# Nanobody variants against UPF0250 protein PN36_04485

The target was the bacterial UPF0250 protein PN36_04485: MNDEDIDLFDFPCEFSLKVMGKSADDFEVLIVKIVRRHCQDLGAVTTRSSKGGKYMSVTVAITAQSRIQLDALYTELSGHERVVMVL

The starting nanobody, numbered sequentially rather than by an antibody scheme, was: QVQLQESGGGLVEAGGSLRLSCLGSGLISSFNDVGWFRQAPGKEREFVASIYRGGDTINYADSVKGRFTISRDNAKNTVYLQMSSLKPEDTAVYYCAGFEKRIGGVWGQGTQVTVSS

Predicted starting complex, target first:
């Protein structure tokens, strides 16, 4: 199977993004705000902190409508100074 | 299928060094972010370091800053974690992970690092 140019997502699709950053009281609100700029319908939002508390993750369920939408959301999230990684 | 595979783990004395490798079965350049995580026995998985696909943005956990260096070598299709000044607290299974633009999140199987005093 040739992986170049093949999208394995069949849009629209349900998708969960895990967004990781340094722990802060406003991190969940920040991530949700960014996601809402790109997606109308948010599903579940789950926040998890590690023991010792330096990092947290926010998992946001979304319905992605297109490759363009998903790529734009990912780029804004992974380029944000408060975000260390998106999975 | 696209996979990530870690190697380079092992037993090392405190103060020593190891280099971990994360090899992609597809092109590593198709991953936007690639990062290292670790999980000690009885603890939750924690972030260690990440590198963006352009190499311009690198993040480290505070606990490893100054001791660990993440890098990527697209010619070898590999992301590295150079670990120095190792401490017993660094003992863990180390995982690489990334977001592959076509299939989403991908995790490796992990490599054990054990630091003895």
């Amino acid at each position: 199977m040739n992986d170049e140019d093949i999208d394995l997502f069949d849009f629209p699709c349900e998708f969960s993004l895990k967004v990781m950053g340094k722990s802060a009281d406003d991190f969940e609100v920040l991530i949700v705000k960014i996601v809402r700029r790109h997606c109308q319908d948010l599903g579940a939002v789950t926040t998890r902190s590690s023991k010792g508390g330096k990092y947290m993750s926010v998992t946001v369920a979304i319905t992605a409508q297109s490759r363009i939408q998903l790529d734009a959301l990912y780029t804004e999230l992974s380029g944000h100074e408060r975000v260390v990684m998106v999975l | 299928q696209v996979q990530l595979q870690e190697s380079g783990g092992g037993l090392v004395e405190a103060g020593g060094s190891l280099r971990l490798s994360c090899l992609g079965s597809g092109l590593i350049s198709s991953f936007n972010d690639v990062g290292w995580f670790r999980q000690a026995p009885g603890k939750e998985r924690e972030f260690v370091a990440s590198i963006y696909r352009g190499g311009d943005t690198i993040n480290y956990a505070d606990s490893v800053k100054g001791r660990f260096t993440i890098s990527r070598d697209n010619a070898k299709n590999t992301v590295y974690l150079q670990m120095s000044s190792l401490k017993p607290e660094d003992t863990a299974v180390y995982y690489c992970a990334g977001f592959e633009k076509r299939i989403g999140g991908v995790w490796g199987q992990g490599t054990q690092v054990t630091v003895s005093s």

All structures and binding changes described here were computed, not measured.

## CDR1 and the target's strand

Design 1 made the CDR1 change D33Q in the starting nanobody. D33 had hydrogen-bonded to target Y74 and rested against target M85. The resulting binder was predicted to bind more tightly. Q33 gave up the Y74 bonds but kept M85 and hydrogen-bonded to the backbone of target V84 and V86, probably because an amide can donate hydrogen bonds to a strand where a carboxylate cannot. This design became the template, the best design so far and the basis for subsequent changes.

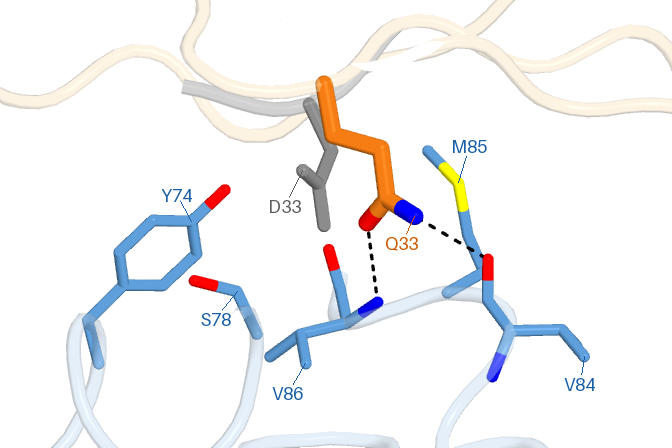
D33Q, with the old side chain gray, the new one orange, and target residues including Y74, V84 and V86 blue. Throughout, dashed lines are the polar contacts of just the one model drawn; the discussion ignores those that don't recur across predictions.

## CDR2, CDR3 and the target's hydrophobic surface

Design 2 combined Q33N, F99V, K101L and R102L. In the template, Q33 bonded to the target strand, F99 lay against target F15, L17, Y74 and L87, the K101 backbone bonded to target R67, and R102 grazed the target's N-terminal segment. Predicted binding was sharply down. The model could not place the binder reliably, and no single change could be blamed.

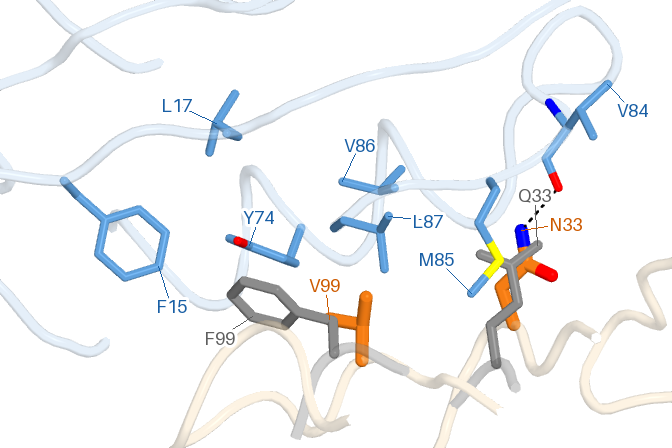
F99V and Q33N near target F15, L17, Y74 and V84 to L87.

Design 3 carried S50T, Y52S, G98N and F99V. S50 and Y52 had bonded to the backbone of target V84 and S78, respectively, G98 had skirted target M85 and L87, and F99 had covered the hydrophobic patch. With these changes, computed binding came out far weaker than for the template, with no dependable binding geometry. F99V, shared with design 2, was a plausible but unisolated cause.

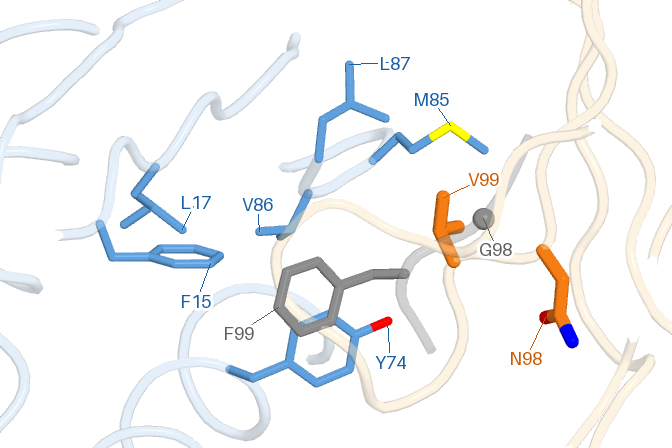
F99V and G98N near target Y74, M85 and L87.

Design 4 paired Y52H with G104L. Y52 had leaned on target S78 as well as bonding to it, and G104 had only brushed target F9. The predicted effect was strongly unfavorable, and the arrangement of the complex was uncertain. Either a lost S78 contact or the replacement of a flexible CDR3 glycine might have been responsible.

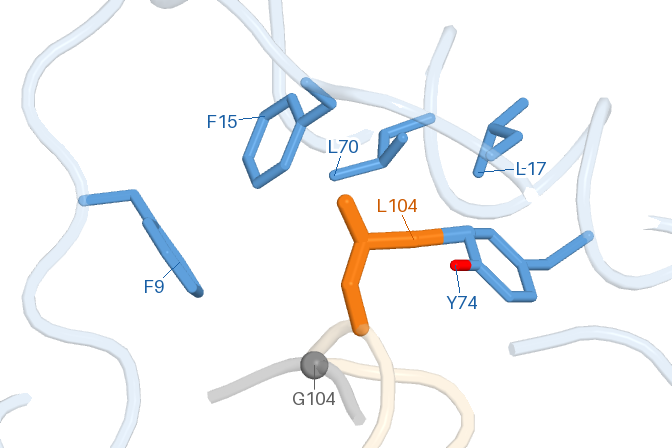
G104L near target F9, F15 and L70.

Design 5 made F99S alone, removing the ring that met target F15, L17, Y74 and L87. Compared with the template, it produced much looser predicted binding and no reliable complex. A small polar side chain presumably could not cover this hydrophobic surface, and loss of the same ring may have hurt both F99V designs.

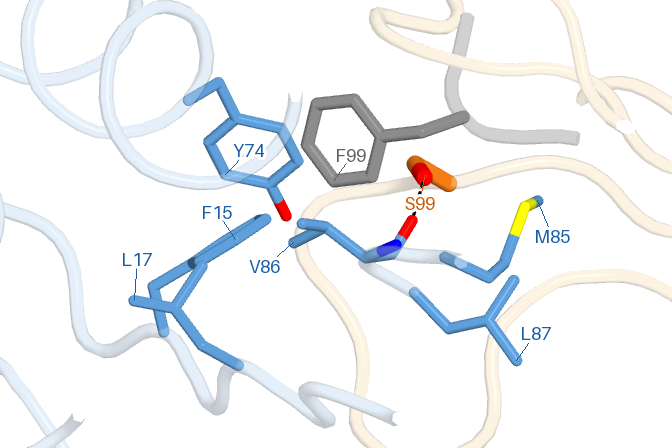
F99S among target F15, L17, Y74 and L87.

## The target's helical face and N-terminal loop

Design 6 introduced N32S, Y52D, R102V and I103W. N32, Y52 and I103 had contacted target Y74, S78 and L8, respectively, while R102 had lain loosely along the N-terminal segment. The resulting binder was predicted to be far weaker than the template. Its position was too uncertain for contacts to explain the loss.

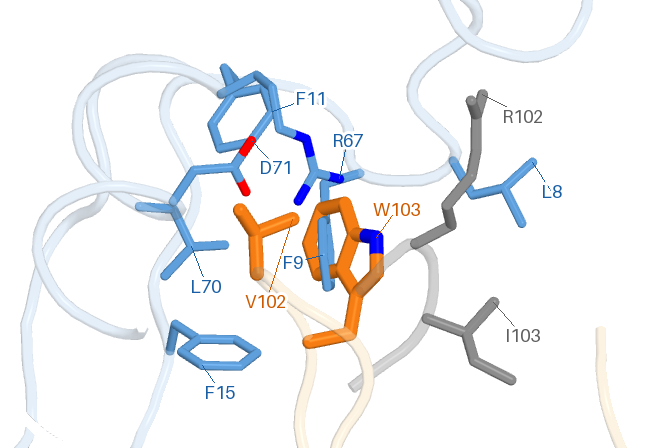
R102V and I103W, laid onto the template's pose, near target L8, F9 and R67.

Design 7 introduced N32Y, Y52N, T57K and I103F. N32, Y52 and I103 had the same partners, target Y74, S78 and L8, and T57 had no consistent contact. Predicted binding was sharply up, and this design became the template. Y32 lay against target D71 and Y74 and hydrogen-bonded to D71, K57 reached target G79 and E81, F103 retained L8, and N52 only grazed S78 and G79. Elsewhere, binder Q33 gained target S78, and binder F99 exchanged target L17 for F9. Fuller coverage of the helix and a positive charge near E81 may both have helped, although neither was tested alone.

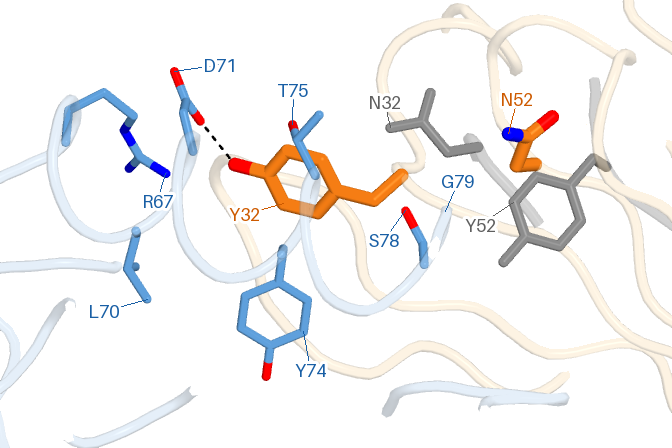
N32Y and Y52N beside target D71, Y74, S78 and G79.

Design 8 combined Y32W and F103L, replacing the tyrosine on target D71 and Y74 and the phenylalanine on target L8. With this pair, modelled binding came out weaker than for the template. Both new residues kept those partners, but W32 lacked the hydrogen bond to D71. This suggested a role for the tyrosine hydroxyl, without excluding an effect of F103L.

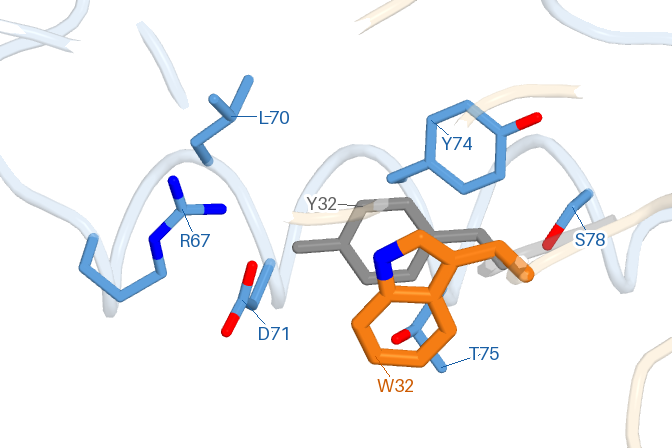
Y32W beside target D71, Y74 and T75.

Design 9 combined Q33A and R102G. Q33 had bonded to target V84 and V86 and touched S78 and M85, while R102 had contacted target D7 and shared a backbone hydrogen bond with L8. The prediction was unfavorable. A33 kept only M85, and G102 kept only the backbone bond. The missing strand hydrogen bonds were a likely cost, though the lost D7 contact could also have mattered.

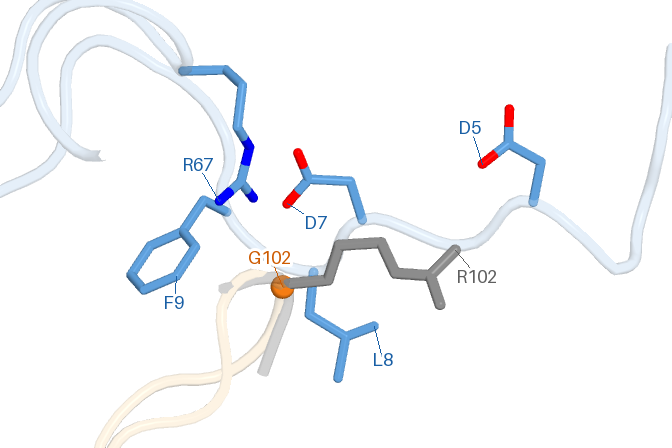
R102G near target D7, L8 and F9.

Design 10 made F103W, at the CDR3 residue resting on target L8. Compared with the template, it produced roughly equivalent predicted binding and was not retained. W103 reached target I6 as well as L8, but extra contact with this segment appeared to add little.

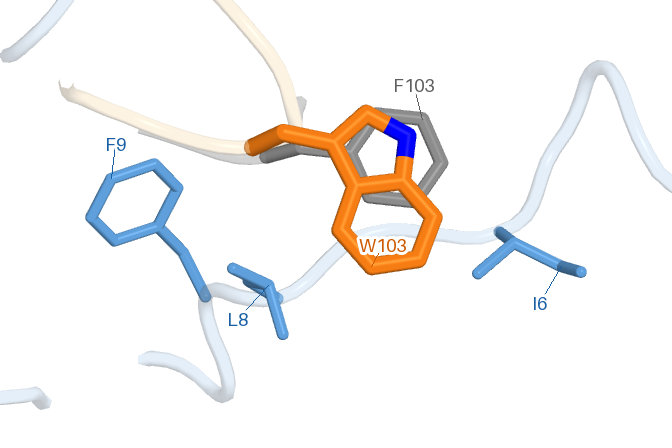
F103W near target I6, L8 and F9.

Design 11 altered the same contact with target L8 through F103V. The resulting binder was predicted to be about as tight as the template, which stayed in place. V103 still touched L8, suggesting that hydrophobic side chains of quite different sizes served here.

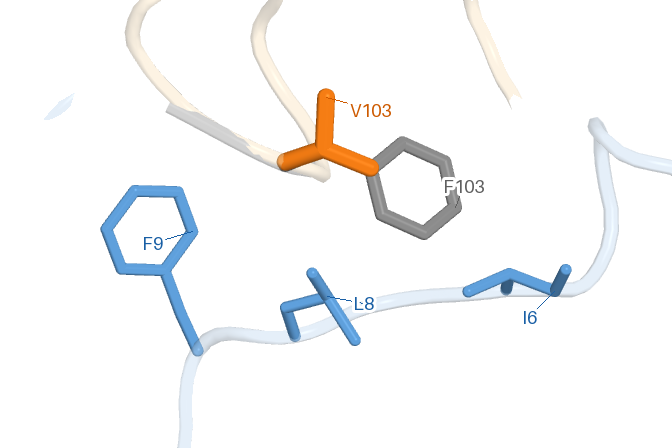
F103V near target I6, L8 and F9.

## The strand backbone and the surface around target R67

Design 12 paired Q33N with K101L. Q33 had bonded to target V84 and V86, and K101 had engaged target R67 through a backbone hydrogen bond. Predicted binding was up, and both changes entered the template. N33 kept M85 and the V86 bond, while L101 nestled against target F9, R67, L70 and Y74. Among other shifts, binder Y32 gained target T75 and binder F103 left target L8. Leucine plausibly suited this largely nonpolar site better than a lysine near the positive R67, but its contribution was not isolated. Both changes had appeared in design 2, so that loss probably arose from their companions or the earlier background.

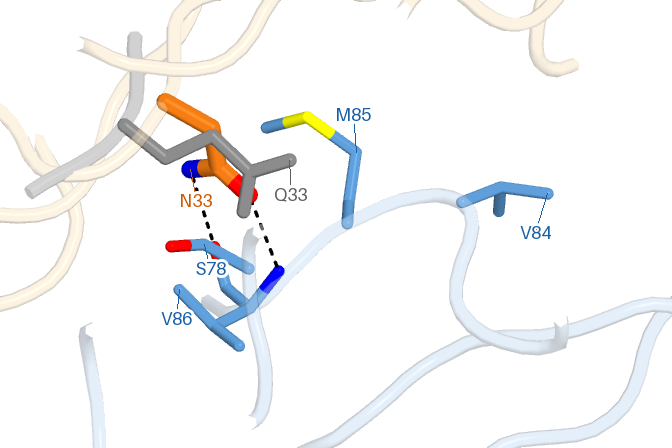
Q33N beside target S78, V84, M85 and V86.

Design 13 made N59E in CDR2, where N59 had bonded to the backbone of target V83 and touched V84. With this change, computed binding came out about equal, and the template was kept. E59 retained V84 but lost the hydrogen bond. Binder K57 bonded to V83 instead, which may have compensated.

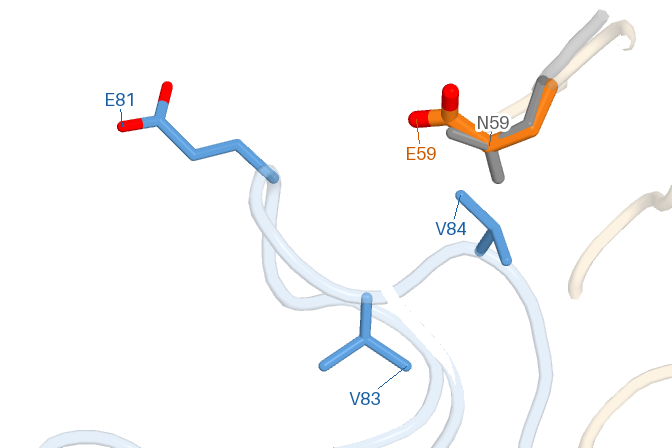
N59E near target E81, V83 and V84.

Design 14 carried N33T, F99N, L101R and R102K. N33 had bonded to target V86, F99 had covered target Y74, V86 and L87, L101 had occupied the site around target L70, and R102 had touched target F9. The predicted effect was strongly unfavorable. T33 lost the V86 bond, N99 traded its V86 contact for a bond to the L87 backbone, and K102 made only glancing contacts. R101 formed a salt bridge with target D71 but sat near the like-charged R67, and binder R53 lost its own bridge to D71. The new polar contacts apparently did not repay the lost packing and bonds.

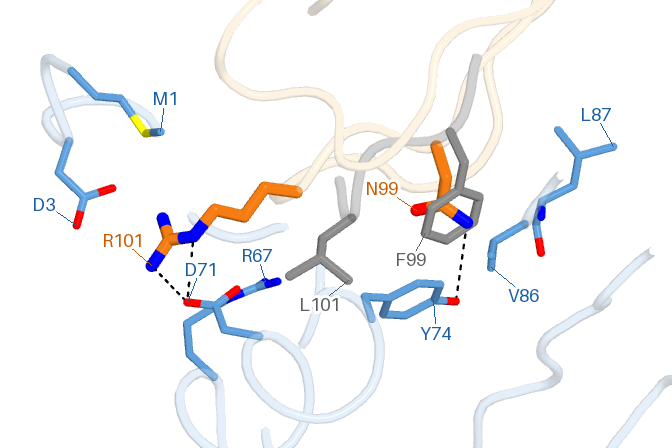
L101R and F99N near target R67, D71, Y74 and L87.

Design 15 made N33R, replacing the amide that touched target M85 and bonded to V86. Compared with the template, it produced much looser predicted binding. R33 bonded to the backbone of target S78 and V84, but binder N52 lost S78, and binder R53 lost its bonds to target D71 and T75. The long, charged side chain may have displaced CDR2 from the helix.

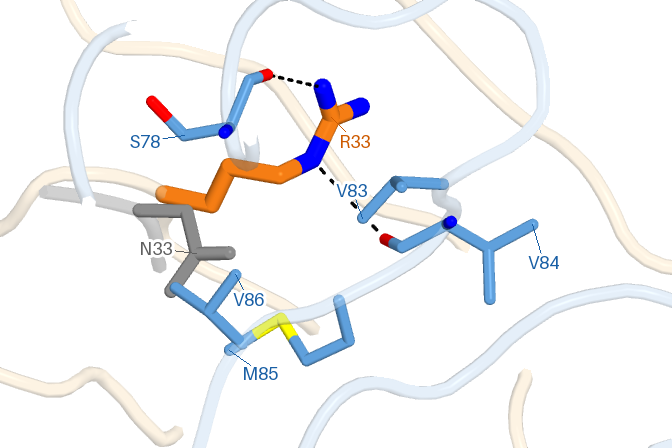
N33R beside target S78 and V83 to V86.

Design 16 made N33W, at the same contact with target M85 and V86. The resulting binder was predicted to be far weaker than the template. W33 bonded to target S78 and spread over V83 to V86 but lacked the V86 backbone bond. Binder Y32 lost packing against target D71 and T75, and binder N52 against S78, suggesting that bulk here disturbed neighboring contacts.

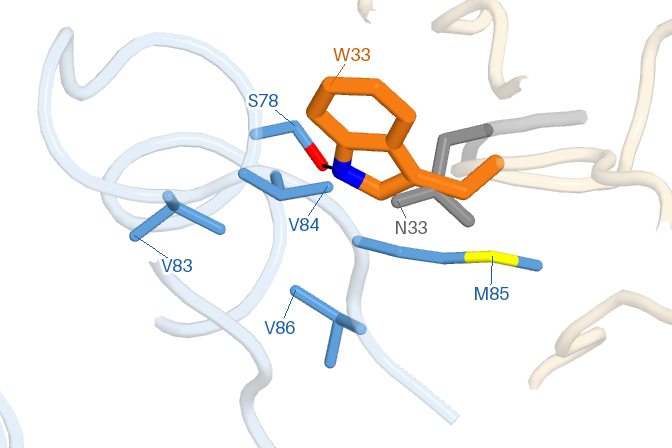
N33W beside target S78 and V83 to V86.

## The interface as a whole

Design 12 was the best overall and was predicted to bind far more tightly than the starting nanobody. It carried N32Y, D33N, Y52N, T57K, K101L and I103F: QVQLQESGGGLVEAGGSLRLSCLGSGLISSFYNVGWFRQAPGKEREFVASINRGGDKINYADSVKGRFTISRDNAKNTVYLQMSSLKPEDTAVYYCAGFELRFGGVWGQGTQVTVSS

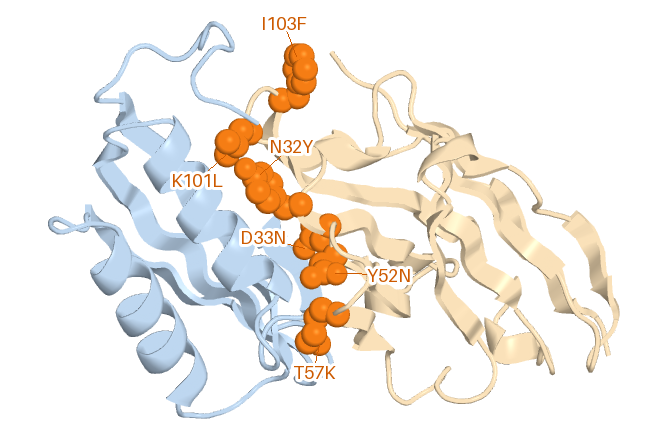
The final complex, with the target pale blue, the binder pale orange and side chains differing from the start as orange spheres.

The predictions favored a binder that covered the target's hydrophobic surface while hydrogen-bonding to its strand and helix. Single changes gave the clearest support for phenylalanine at binder position 99, against target Y74 and L87, and for a neutral amide at 33, bonded to the strand backbone. Combined changes supported tyrosine at 32 beside target D71, lysine at 57 near target E81, and leucine at 101 against target F9 and L70. Binder R53, paired with D71, and framework F37 and F47, over target M20 and its neighbors, also belonged to the interface but were never varied. Position 103 tolerated several hydrophobic residues, and 59 tolerated glutamate.

The predictions disfavored small or polar residues at 99, arginine or tryptophan at 33 and, less certainly, positive charge at 101. Added contacts were no sure route to tighter predicted binding, particularly when they displaced existing ones.